How does a small antibody domain grip a patch that is both strongly acidic and greasy? Carboxylates call for positive charge, while the hydrophobic side chains among them call for snug, nonpolar cover. The target is RsbW, the anti-sigma B factor from an unclassified actinomycetote, and the binder is a nanobody. Structures and outcomes here are all computed, so any real binding would have to be confirmed by experiment.

Target, RsbW: MDDYVKIDIPAKAEFVSLGRLALSGLLRSRGGYSEDALDDLKLALTEACSNSVRHAYDHDEGQVHLEFTVHSDRVTLLIRDEGGGFHEEDDDCPECRGFDGLHLAEGGMGMSIIRAVVDGFDLQKPNGGGTVLILTKHRDL
Starting nanobody: QVQLVESGGGLVQAEGSLRLSCLVSGDISGILFIGWYRQAPGKQREFVARILANGKIDYADSVRGRFTISKDNSKKTLYLQMGSLQPEDTAVYYCRLLKKTSYWGQGTQVTVSS

Folding the sequences together gives this model.
């Protein structure tokens, strides 16, 4: 049986922690995820929400819509915004970094981190605007 | 391939300090983050601290204010300065480096006695 939580948060940096708290509470109460997996999911959620806060709305206007679905074998995180003027290429520069230079690339690391710590990654751009990011992590316990 | 070697663990009294090192070798291009995890006896491994490629530093709540993560790029070494150590900090400490997948070191034991 699937458990489902939907939460809308203001598109502001200080509210991203509310999403992390909800995800943490849901997965700990259900079980099936190690602390490593939960930390990776919280990191992925933080990067996804920060992208929506930074790039989908001009000022801290609007909302980020979160949907967490716990299936028998996996959890799915859906992160959605309705922003205009989204430029995906401006947020992701995987060539800008390396440990030989662990020198900062300004911004743009979030999508690469998300992809590396989740099992499934799907980025959709609905015809009506906005962005939908769908992340999947399989249970590891 | 990437190799990680932790060092600097040992026995220390409560309220003491210790500095861990993680030497990184091999192909380090494309690193997304590097950090520290720990595993106490009978517990799951847990996150301690990390440095993201963009320089952002994250700490677990349990160590914030007591531990400091840093790096020295010329020595390819990650550090964890641990202060105000308590018995519950006793664990094997692991270095983790994320590229497309994670690389882990073999761990270094930290034991905090009262």

Numbering runs sequentially along each chain. The target's acids include E35, D36, D39, D40 and E47; its greasy surface includes L43, M109, I113, A116 and V117. In the starting model, the binder's R45, R50 and R96 form salt bridges with D36, D39 and D40, while its L32, F33, L52 and L98 cover hydrophobic ground. The starting nanobody is the first parent sequence.

What happens if S29→R + L52→I + G55→V enter together? In the parent sequence S29, in CDR1, grazes the target's G98; L52, in CDR2, packs against I113; and G55, also in CDR2, has no steady contact. The design underperforms in silico, so the parent sequence stays. R29 and V55 find no steady partner, and I52 only grazes L43 and I113. Lost hydrophobic cover at 52 may contribute, though the three replacements are not separated.

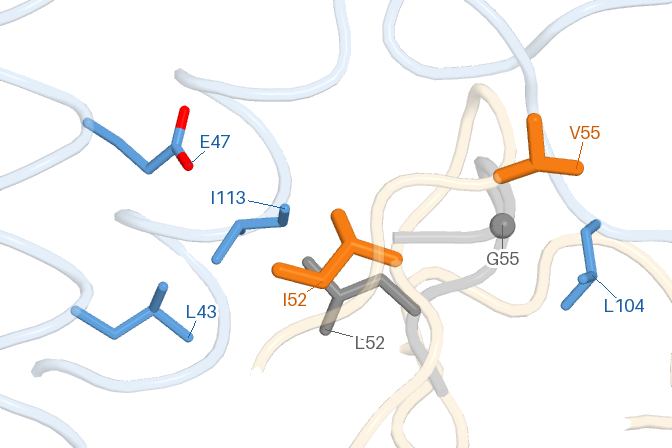
L52→I and G55→V in close-up, with old side chains gray, new ones orange and the target's L43, E47, L104 and I113 blue. Dashes in these pictures mark polar contacts in a single prediction; the text goes by what most predictions agree on, which may be fewer bonds.

And if L52→F is made alone, at the same CDR2 position that packs on I113? The modelled interaction gets stronger, and F52 joins the parent sequence. The ring now packs on L43, M109 and I113, probably because its larger nonpolar surface covers more of the greasy patch.

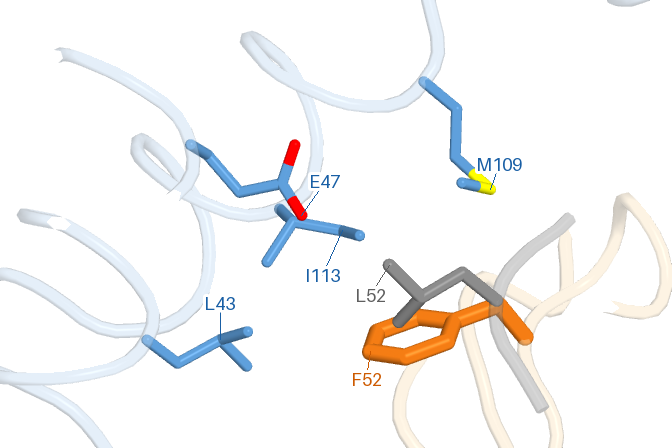
L52→F in close-up, with the target's L43, E47, M109 and I113.

Would a still larger ring serve, in F52→W + A53→Q + G55→K? All three sit in CDR2: F52 packs on L43, M109 and I113, A53 grazes M109, and G55 touches nothing steadily. This design falls far behind the parent sequence in silico, which is kept. The model gives no trustworthy placement, so new contacts can't be read. Tryptophan's extra bulk may be hard to house, but its neighbors changed too.

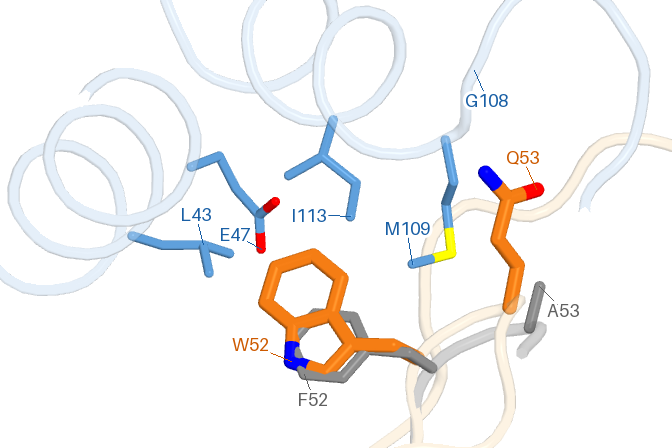
F52→W and A53→Q laid onto the parent's pose, with the target's L43, E47, G108, M109 and I113.

Now take one replacement in each loop: L32→W + N54→W + R96→K. L32 (CDR1) packs on S112 and I113, N54 (CDR2) on M109, and R96 (CDR3) pairs with D40. How does the design fare? The modelled interaction gets much weaker, and the parent sequence stands. With no reliable pose, the contacts explain nothing here, and the blame can't be divided.

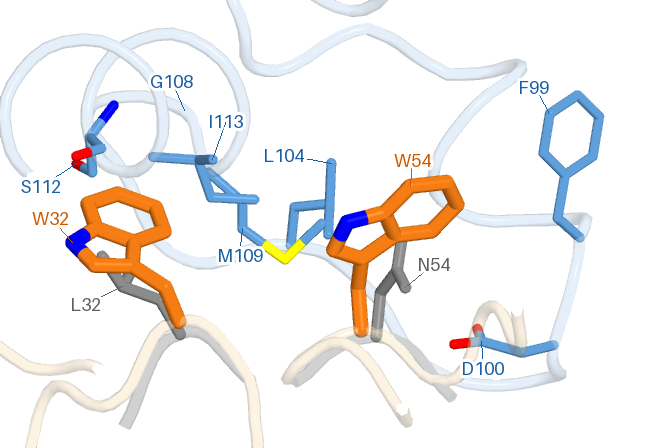
L32→W and N54→W laid onto the parent's pose, with the target's F99, D100, L104, G108, M109, S112 and I113.

Are gentler swaps safer? Consider L32→I + R50→K + N54→D. L32 covers S112 and I113, N54 packs on M109, and R50, in CDR2, both pairs with D39 and packs on L43. In silico the design underperforms badly, leaving the parent sequence unchanged. Again the placement is too uncertain to read. Lysine keeps the positive charge of arginine, so loss of charge at 50 is not the explanation.

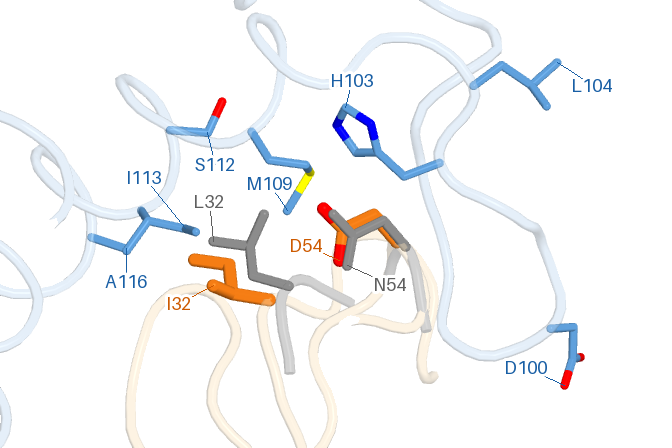
L32→I and N54→D in close-up, with the target's D100, H103, L104, M109, S112, I113 and A116.

What of positions that are idle in the current model? I31→Y + I34→M, in CDR1, and K56→R, in CDR2, replace three residues without steady target contacts. The design outperforms its parent in silico, and all three replacements carry forward. Y31 packs on G98, M34 on F99, and R56 forms a salt bridge with E47, while the binder's Q44 stops packing on S34. The new charge pairing plausibly helps, but no variant isolates it.

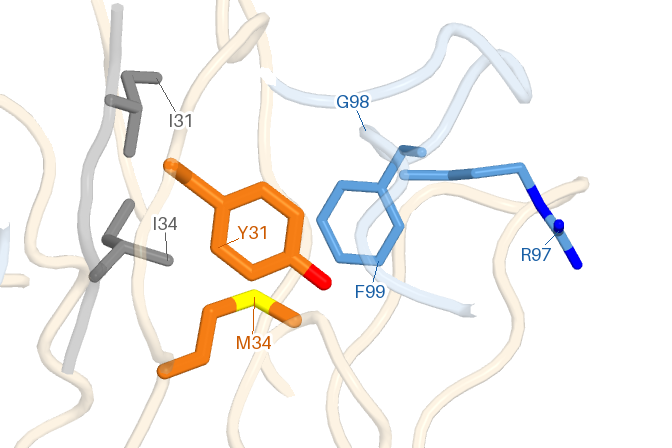
I31→Y and I34→M in close-up, with the target's R97, G98 and F99.

Next come G30→L (CDR1), A53→V (CDR2) and L98→Q (CDR3). G30 has no steady contact, A53 grazes L104 and M109, and L98 packs on A116 and V117. Does the combination matter? Hardly: the prediction is about level, and the parent sequence is retained. The pose shifts. V53 packs on F99, L102 and M109, L30 grazes G101 and L102, and Q98 hydrogen-bonds to the backbone of A116. Elsewhere F33 gains V117 and W104 gains D36, but L32 loses I113. Gains and losses may roughly cancel.

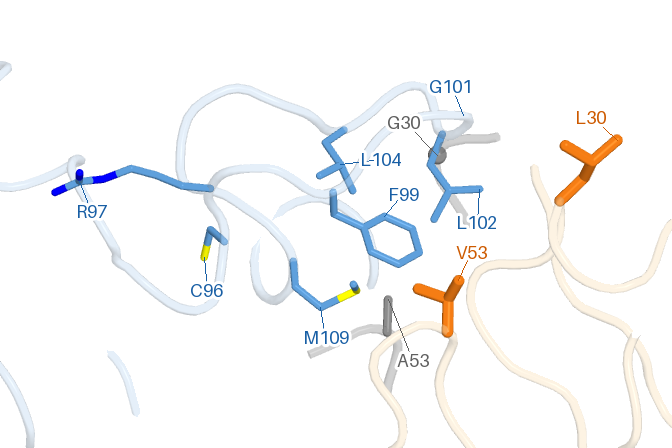
G30→L and A53→V in close-up, with the target's C96, R97, F99, G101, L102, L104 and M109.

Can S29→V alone make something of a CDR1 residue that lacks steady contact? The modelled interaction holds about even, so the parent sequence remains. V29 merely grazes E95 and R97. The binder's K71 gains a hydrogen bond to the backbone of F99, and N73 packs on D100, yet these additions bring no clear predicted benefit.

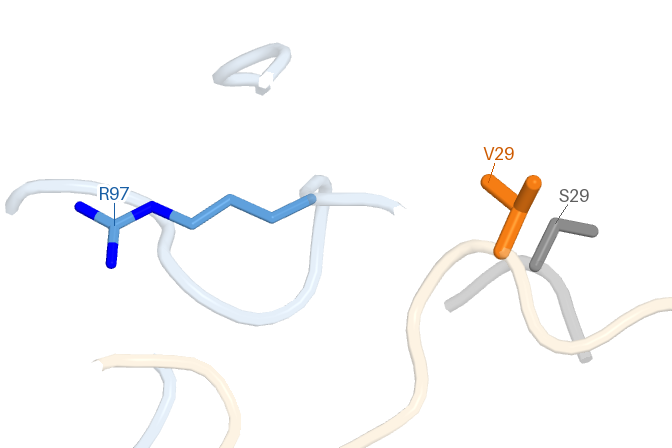
S29→V in close-up, with the target's R97.

In CDR3, K100 just brushes A116. What does K100→T do? Essentially nothing in silico, and the parent sequence is kept. T100 brushes A116 in the same way, which suggests that this side chain contributes little.

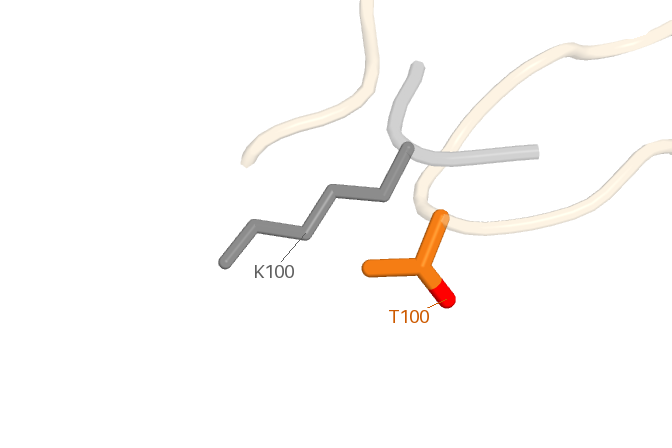
K100→T in close-up, with no target residue near enough to be drawn.

Could different hydrophobic shapes work in L32→M + N54→L + L98→Y? L32 lies over S112 and I113, N54 packs on M109, and L98 on A116 and V117. The design underperforms by a wide margin in silico, and the parent sequence holds. Without a dependable pose, there are no new contacts to interpret, nor can one replacement be singled out.

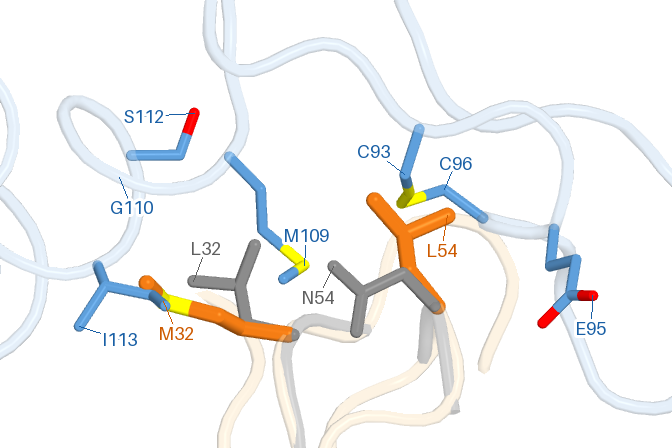
L32→M and N54→L laid onto the parent's pose, with the target's C93, E95, C96, M109, G110, S112 and I113.

What does L32→Q show by itself, at the CDR1 residue that packs on S112 and I113? The modelled interaction gets weaker, and L32 stays in the parent sequence. Q32 still packs on both residues, but the pose shifts and F52 loses M109. A polar amide is probably a poorer match than leucine for this greasy ground.

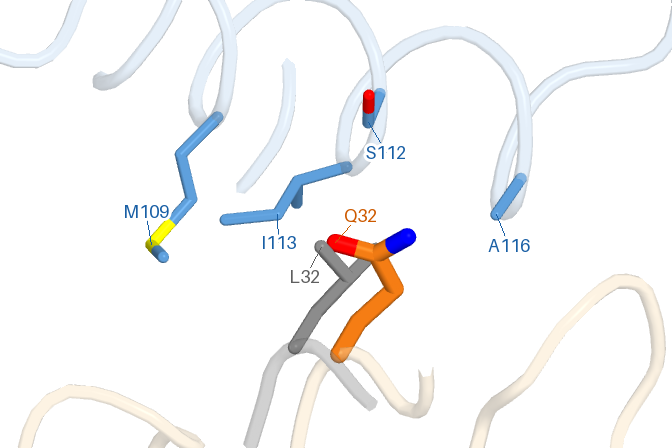
L32→Q in close-up, with the target's M109, S112, I113 and A116.

Suppose Y31→F in CDR1 is joined by L98→F + K100→R in CDR3. Y31 packs on G98, L98 on A116 and V117, and K100 only brushes A116. Is this better? In silico it is much worse, and the parent sequence stays. F31 and R100 have no steady contact, and F98 keeps A116 but not V117. The pose shifts; F33 loses L43, although W104 gains D36. The bulkier ring at 98 may fit poorly, but the replacements came together.

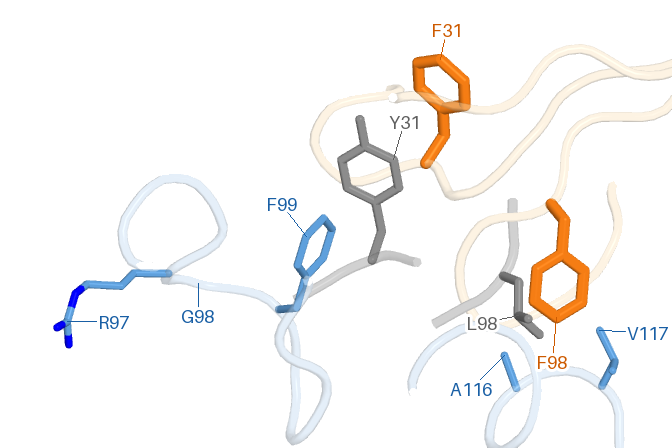
Y31→F and L98→F in close-up, with the target's R97, G98, F99, A116 and V117.

What if CDR2 becomes more acidic, through A53→S + N54→D + R56→D? A53 grazes L104 and M109, N54 packs on M109, and R56 pairs with E47. The modelled interaction gets far weaker, so the parent sequence survives. S53 and D56 lack steady contacts, D54 only grazes M109, and in a shifted pose L98 loses V117. Replacing the positive partner of E47 with another acid likely hurts.

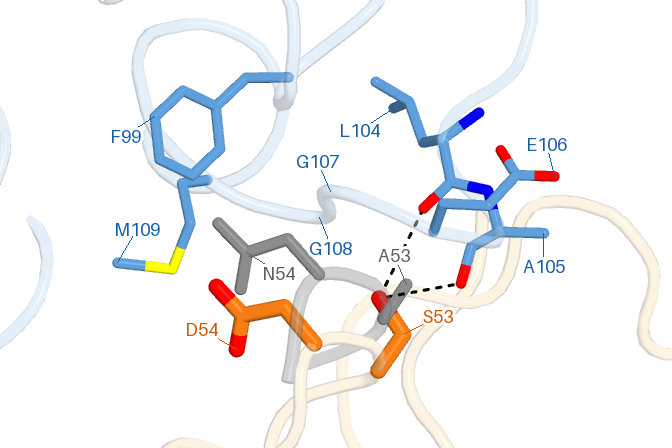
A53→S and N54→D in close-up, with the target's F99, L104, A105, E106, G107, G108 and M109.

Now try Y31→S + F52→P + N54→E. Y31 packs on G98, F52 on L43, M109 and I113, and N54 on M109. What follows? The design drops far below its parent in silico and is not adopted. S31 and P52 only graze M109, though E54 still packs there. The pose shifts, R50 loses L43, and R56 loses E47. Losing the aromatic surface at 52 is a likely contributor.

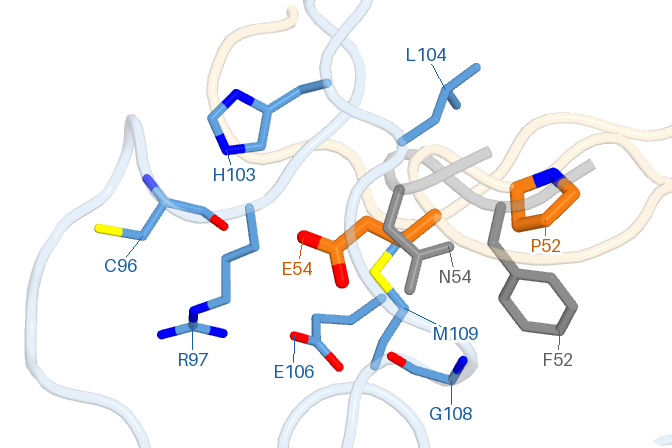
F52→P and N54→E in close-up, with the target's C96, R97, H103, L104, E106, G108 and M109.

Finally, how do S29→V + F33→L, in CDR1, combine with N54→D, in CDR2? S29 has no steady contact, F33 packs on L43, and N54 packs on M109. The modelled interaction gets stronger, and the three replacements enter the parent sequence. V29 still finds no steady contact, L33 only grazes L43, and D54 keeps M109. The binder's Y37 gains a hydrogen bond to D39, which may help; the contacts don't otherwise account for the gain, or show which replacement matters.

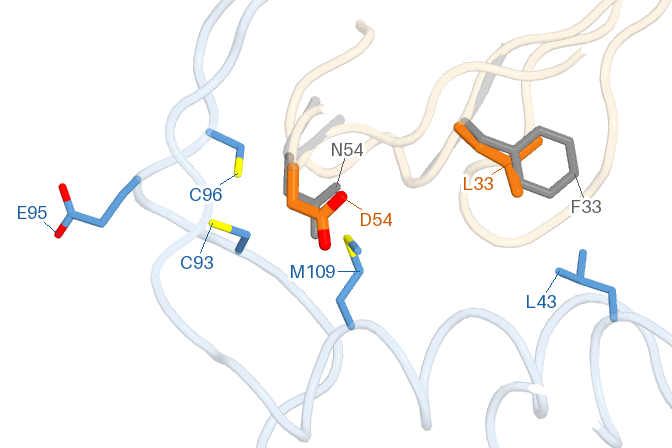
F33→L and N54→D in close-up, with the target's L43, C93, E95, C96 and M109.

This last design is the overall best, predicted to bind far better than the starting nanobody. It carries S29→V, I31→Y, F33→L, I34→M, L52→F, N54→D and K56→R.

Best design: QVQLVESGGGLVQAEGSLRLSCLVSGDIVGYLLMGWYRQAPGKQREFVARIFADGRIDYADSVRGRFTISKDNSKKTLYLQMGSLQPEDTAVYYCRLLKKTSYWGQGTQVTVSS

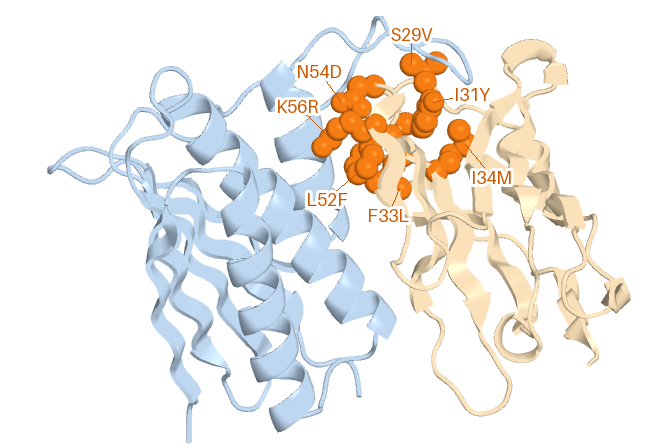
The whole final complex, with the target pale blue, the binder pale orange and the side chains that differ from the start as orange spheres.

So what does this target want from a binder? The predictions favor arginines facing its acids: R45 toward D36, R50 toward D39, R96 toward D40 and R56 toward E47. Lysine at 50 or 96 appears only in much weaker combinations, so arginine is the cautious choice, and an acid at 56 is best avoided.

Between those charges, the surface wants nonpolar cover. Phenylalanine at 52 has the clearest support, since it improves the prediction alone; isoleucine, tryptophan and proline there all occur in weaker designs. Leucine at 32 is also worth keeping: glutamine weakens the prediction alone, and isoleucine, methionine and tryptophan fail in company. At 98, leucine covers A116 and V117; glutamine is tolerated in one combination, while both aromatic replacements sit in much weaker ones.

Position 54 is subtler. Aspartate appears in both poor and good designs, so its effect seems to depend on its companions. Positions 29 and 100 look permissive, as S29→V and K100→T alone change little. The predictions favor keeping the arginines and the greasy core, and testing bundled replacements singly before trusting any one of them.